Antibody Fv variants against RsfS

The target is bacterial ribosomal silencing factor RsfS: MEPLLAILREAVDEKKAIDPVVLDLKNISSITDYFLICSGKTGVQVRSIVDNIMDKLSEAGIEQPSKEGYPEARWILLDFGNVVVHVMQETDREFYGLENLWHDAKLLN

The starting Fv, with heavy and light chains each numbered sequentially: VH: QVQLVQSGAEVKKPGASVKVSCKGSGYTSLFFPVHWVRQAPGQRLEWIGEILFLNGAAKYNQKFKGRVTLTVDISASTAYMELSSLRSEDTAVYYCARGGEGLSPAILGIWGQGTLVTVSS VL: DVVMTQSPLSLPVTPGEPASISCRSSQSLLPDAGYNNLNWYLQKPGQSPQLLIYGASNRASGVPDRFSGSGSGTDFTLKISRVEAEDVGVYYCMQNFEYPYTFGQGTKVEIK

All structures and effects on binding described here are computed predictions, not laboratory measurements.

With heavy S104N, the binder is predicted to grip the target worse than the starting design. Heavy S104, in CDR-H3, rests against target E72 and hydrogen bonds to it. The variant cannot be placed on the target reliably, so its contacts are unknown. Asparagine also donates hydrogen bonds, but it may be too large to sit where the serine hydroxyl does. The starting design remains the current lead.

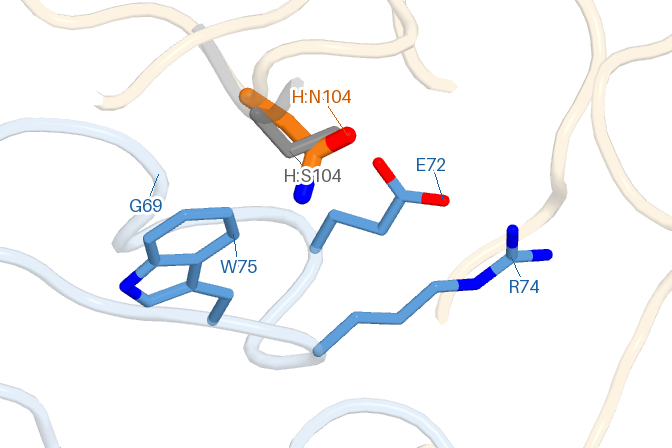
Heavy S104N beside target G69, E72, R74 and W75, with the old side chain gray, the new one orange and target residues blue. The close-ups each come from a single predicted structure, whose polar contacts are dashed; the text counts only contacts that most of the models share.

The variant combining heavy E50Y, heavy K59L and light N96K is expected to bind worse, and is dropped. In the current lead, heavy E50 hydrogen bonds to target Y96, heavy K59 lies against target F95, and light N96 hydrogen bonds to target E72 and, through its backbone, to target R74. The candidate gives no dependable complex. A lysine near target R74 could be repelled, and tyrosine could crowd target Y96, but no single change can be blamed.

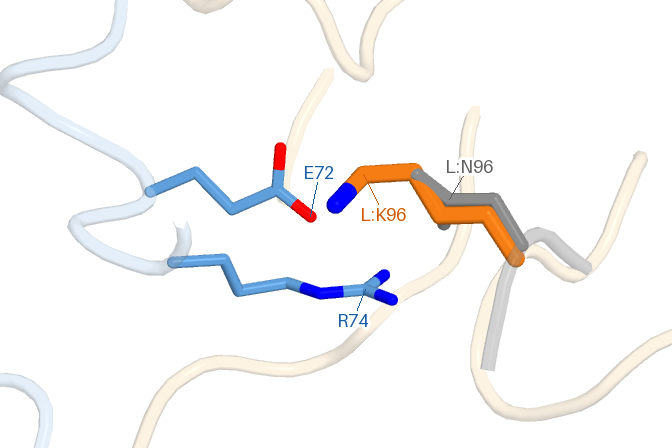
Light N96K near target E72 and R74, with the variant laid onto the earlier design's pose.

The predicted outcome of heavy F31E is a loss of binding. Heavy F31, in CDR-H1, covers a largely hydrophobic patch of target I31, F35, L77, V84 and H86. With glutamate there, the binding mode is uncertain. Burying a carboxylate on this surface probably costs its solvation while giving up the ring's packing, and the change is not kept.

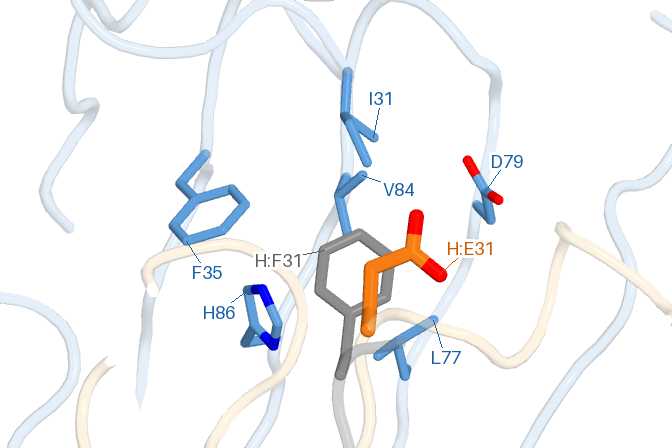
Heavy F31E with target I31, F35, L77, D79, V84 and H86.

Introduce light Y35T and what you get is a decline in modelled binding. The CDR-L1 tyrosine leans on target P71 and E72, and aromatic rings generally stack well on proline. Threonine is likely too short to do the same, although this candidate's structure is too uncertain to confirm it. Light Y35 stays.

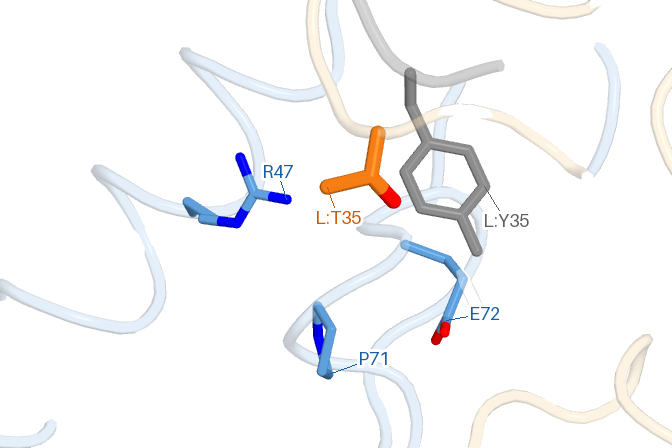
Light Y35T with target R47, P71 and E72.

With heavy L52F, the binder's computed grip on the target is weaker. Heavy L52, in CDR-H2, fits against target W75 and Y96, while the phenylalanine version finds no well-defined placement. Both side chains are hydrophobic, which suggests that the trouble is the size or shape of the rigid ring. The current lead keeps its leucine.

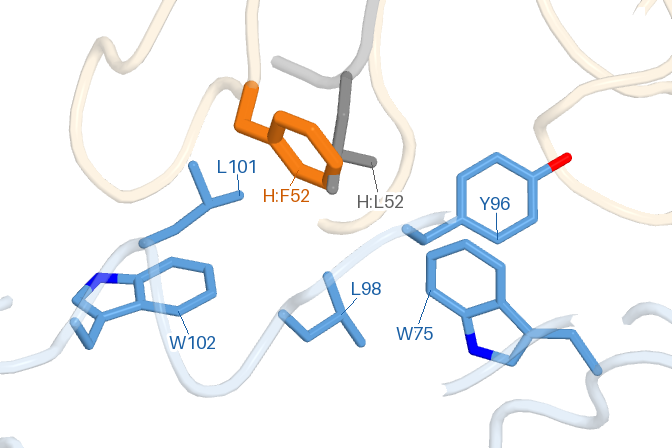
Heavy L52F with target W75, Y96, L98, L101 and W102.

The heavy F32I variant is predicted to bind the target worse, and is set aside. Heavy F32, in CDR-H1, spans target E68, W75 and L77. No trustworthy contacts are available for the isoleucine, but a shorter, branched side chain plausibly covers less of this surface than a flat ring.

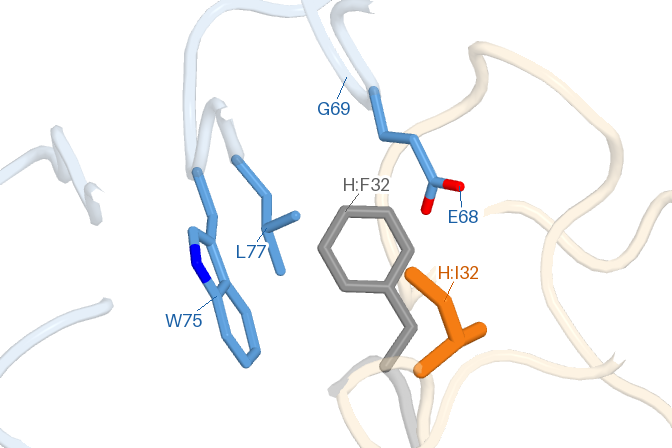
Heavy F32I with target E68, G69, W75 and L77.

The outcome of light P31N is a predicted gain in binding. The CDR-L1 proline has no consistent contact with the target, whereas asparagine hydrogen bonds to the backbone of target E72. Nearby, the backbone of light A33 gains a hydrogen bond to target R47. The amide supplies a donor that proline lacks, and removing the ring may also let the loop settle against the target. This candidate becomes the current lead.

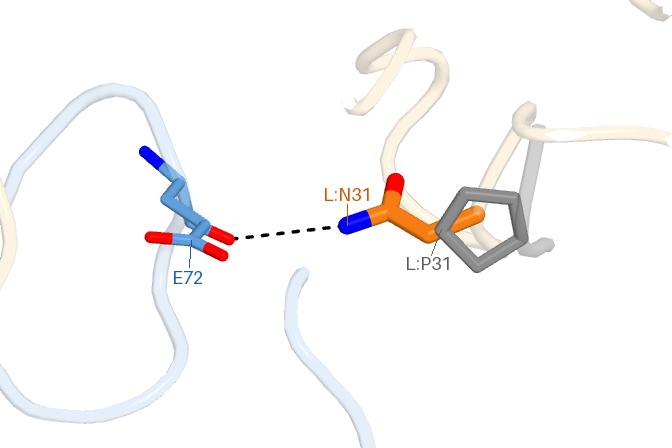
Light P31N beside target E72, with the old binder laid onto the new pose.

Introduce heavy L54M, heavy S104Y and light A33K together and the result is a steep decline in predicted binding. In the current lead, heavy L54 nestles against target F35, L101 and W102, and heavy S104 hydrogen bonds to target E72. Light A33 touches target G43 and makes its backbone bond to target R47. The candidate cannot be positioned with confidence. Tyrosine may overfill heavy position 104, in line with the asparagine result, and lysine may be unwelcome near target R47, but the effects cannot be separated. None of the three is kept.

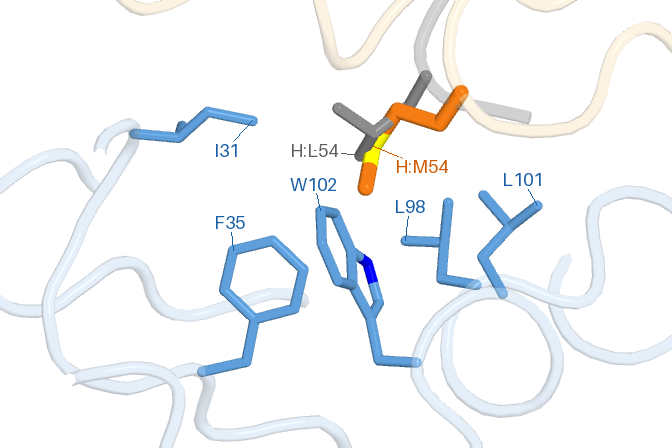
Heavy L54M with target I31, F35, L98, L101 and W102.

With heavy P105K, the binder is expected to grip the target better. The CDR-H3 proline contacts only target W75. Lysine keeps that contact and adds a salt bridge to target D92 and a hydrogen bond to target Y96, so it probably helps by pairing a hydrocarbon stem with a charged tip. Elsewhere, heavy L30, F31 and A57 pick up packing with target I31, W75 and F95, respectively. Heavy L54 loses touch with target F35, and light Y101 loses a hydrogen bond to target R74. The change is carried forward.

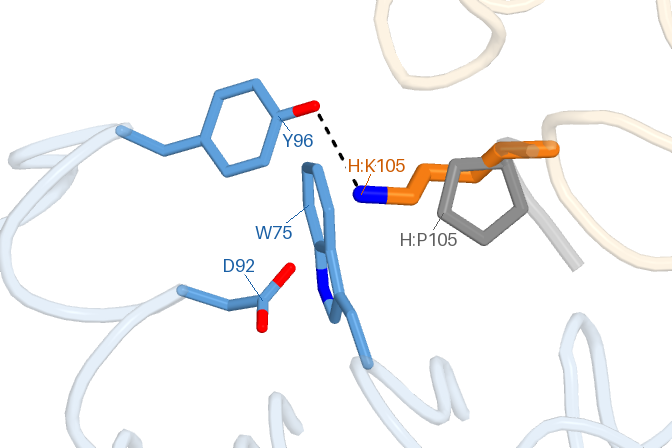
Heavy P105K with target W75, D92 and Y96.

The heavy A106F variant is predicted to bind the target far better. The CDR-H3 alanine only grazes target E72, while phenylalanine packs against target R74, W75 and Y96. The ring appears to fill room that a methyl group leaves empty, among aromatic and arginine side chains that make good partners for it. Neighboring heavy K105 also engages target E68 through packing, a salt bridge and a backbone hydrogen bond. This candidate takes over as the current lead.

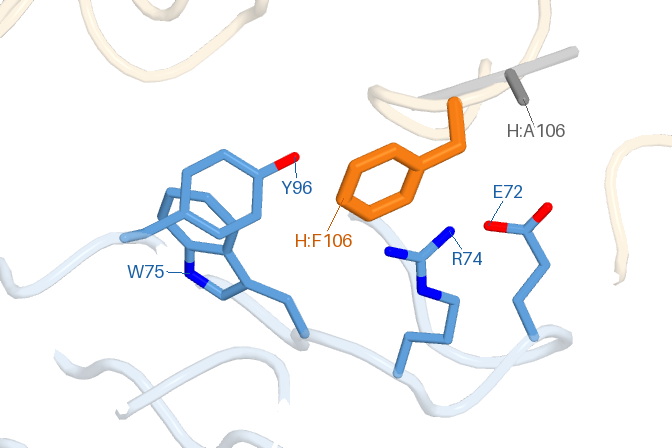
Heavy A106F with target E72, R74, W75 and Y96.

The outcome of heavy F31I, P33L and K105I together is a gain in computed binding. Heavy I31 retains the ring's contacts with target F35, W75, L77 and H86, though not V84. Heavy L33 presses on target Y96, which the proline scarcely reaches. Heavy I105 stays on target W75 but gives up the lysine's interactions with target E68 and a hydrogen bond to the W75 backbone. Heavy F32 also parts from target E68, and heavy A57 from target F95. Better hydrophobic fit may outweigh these losses, though this candidate does not show which change is responsible. All three enter the current lead.

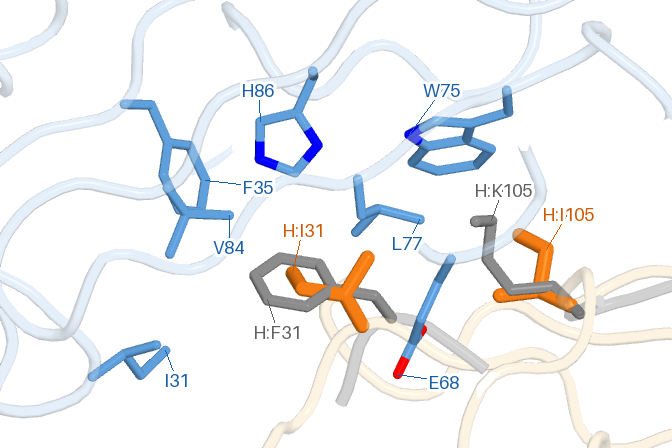
Heavy F31I and K105I with target I31, F35, E68, W75, L77, V84 and H86.

Introduce heavy I105K and you get no real shift in predicted binding. Both side chains lie on target W75, and lysine recovers its packing and salt bridge with target E68. The cost of desolvating the charges may cancel what the bridge offers. This suggests that the preceding gain comes mainly from one or both CDR-H1 changes. The current lead keeps heavy I105.

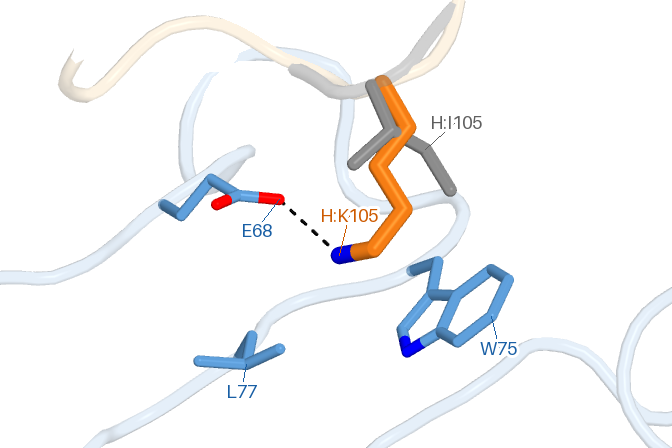
Heavy I105K with target E68, W75 and L77.

With heavy A58H, the modelled grip on the target is about the same. Alanine and histidine alike only brush target F95 from this CDR-H2 position, so the larger side chain seems to find nothing useful to do. The change is not adopted.

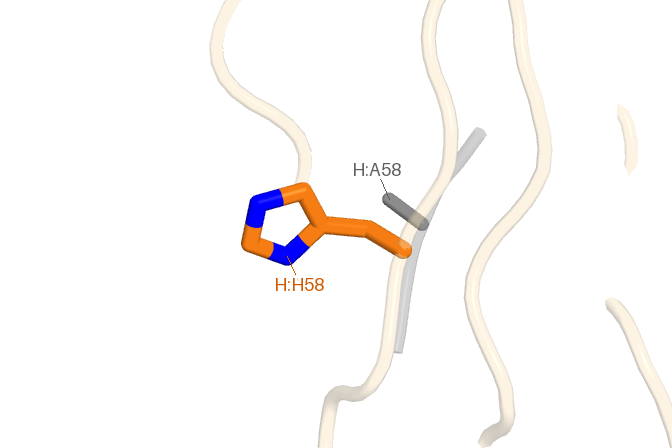
Heavy A58H, with no target residue close enough to be drawn.

The variant with heavy I31V, heavy E50I and light D32V is expected to bind the target worse. Heavy V31 still meets target F35, W75 and H86 but no longer reaches L77. Heavy I50 loses the glutamate's hydrogen bond to target Y96 and hardly contacts it. Light D32 sits against target T42 and hydrogen bonds to the backbone of target G43 and V44, as suits a carboxylate near the start of a helix, while valine merely skims those two residues.

Elsewhere, heavy N55 gains a hydrogen bond to the backbone of target G97, and light Y99 trades packing on target R74 for a hydrogen bond to target Y96. Heavy K59 is also no longer close to the like charge of target R74. These adjustments apparently fail to cover the losses, though the share of each change is unknown. The current lead stands.

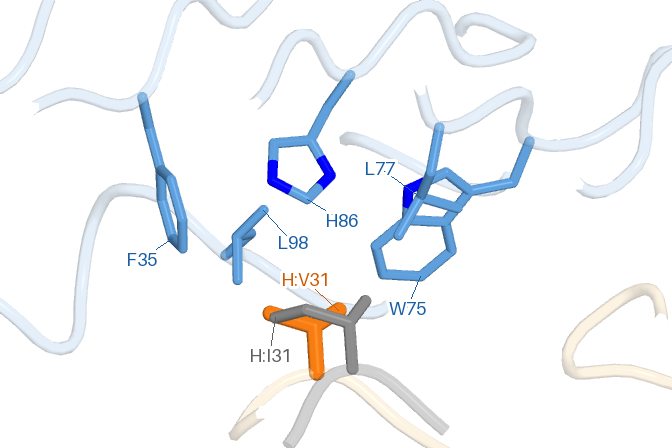
Heavy I31V with target F35, W75, L77, H86 and L98.

The predicted outcome of light Y101D is no real change in binding. In the current lead, this CDR-L3 tyrosine again hydrogen bonds to target R74, whereas aspartate makes no lasting contact with the target. The bond may be worth little, or a longer-range attraction between aspartate and arginine may make up for it. Tyrosine is retained.

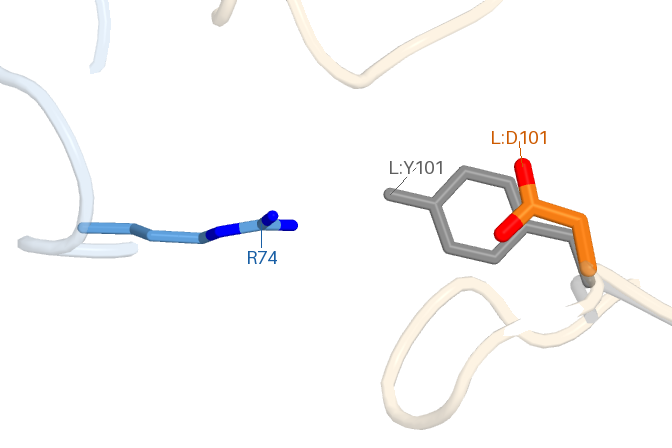
Light Y101D with target R74.

The heavy A58G variant is computed to bind the target about as well as the current lead, and is not taken up. Glycine, like alanine, has only marginal contact with target F95. Together with the histidine result, this suggests that the side chain here matters little.

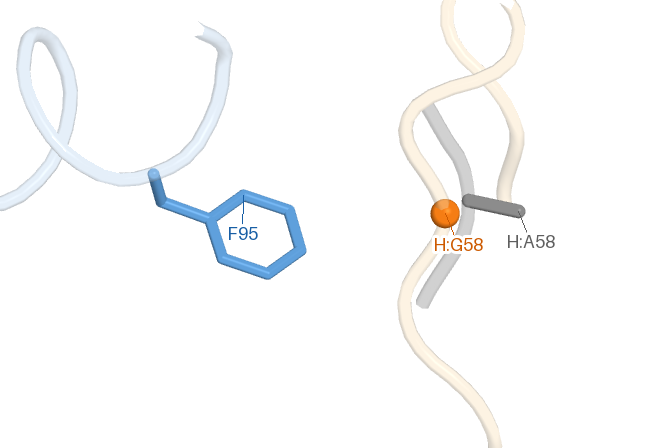
Heavy A58G with target F95.

The best design overall is the candidate that brings in heavy F31I, P33L and K105I. Relative to the start, it carries heavy F31I, P33L, P105I and A106F, plus light P31N. It is predicted to bind far better than the starting design, and its interface is modelled with confidence.

Its sequence: VH: QVQLVQSGAEVKKPGASVKVSCKGSGYTSLIFLVHWVRQAPGQRLEWIGEILFLNGAAKYNQKFKGRVTLTVDISASTAYMELSSLRSEDTAVYYCARGGEGLSIFILGIWGQGTLVTVSS VL: DVVMTQSPLSLPVTPGEPASISCRSSQSLLNDAGYNNLNWYLQKPGQSPQLLIYGASNRASGVPDRFSGSGSGTDFTLKISRVEAEDVGVYYCMQNFEYPYTFGQGTKVEIK

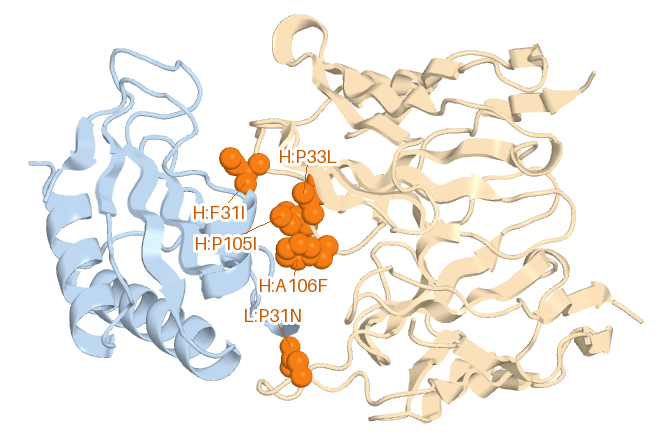
The whole final complex, with the target pale blue, the binder pale orange and the side chains that differ from the start shown as orange spheres.

The predictions favor a binder that surrounds target W75 and Y96 with well-fitted hydrophobic side chains. Phenylalanine at heavy 106 gives the clearest single gain, and it is joined by leucines at heavy 33 and 52 and by either isoleucine or lysine at heavy 105. The adjoining patch around target F35 and L77 takes isoleucine or phenylalanine at heavy 31, while heavy L54 extends the packing to target L101 and W102. Shape appears to count as well as hydrophobicity, since phenylalanine is favored over isoleucine at heavy 32 but leucine over phenylalanine at heavy 52.

Around this core, the favored designs keep well-placed polar groups: heavy S104 and light N31 for target E72, heavy E50 for target Y96, and light D32 for the backbone of target G43 and V44. The support for those two acidic residues comes only from combined changes. Light Y35 supplies a ring against target P71, while heavy 58 and light 101 tolerate the substitutions tried. The predictions argue against a negative charge at heavy 31, a larger residue at heavy 104 and a short one at light 35. More tentatively, they also disfavor adding lysines at light 33 and 96, beside target R47 and R74.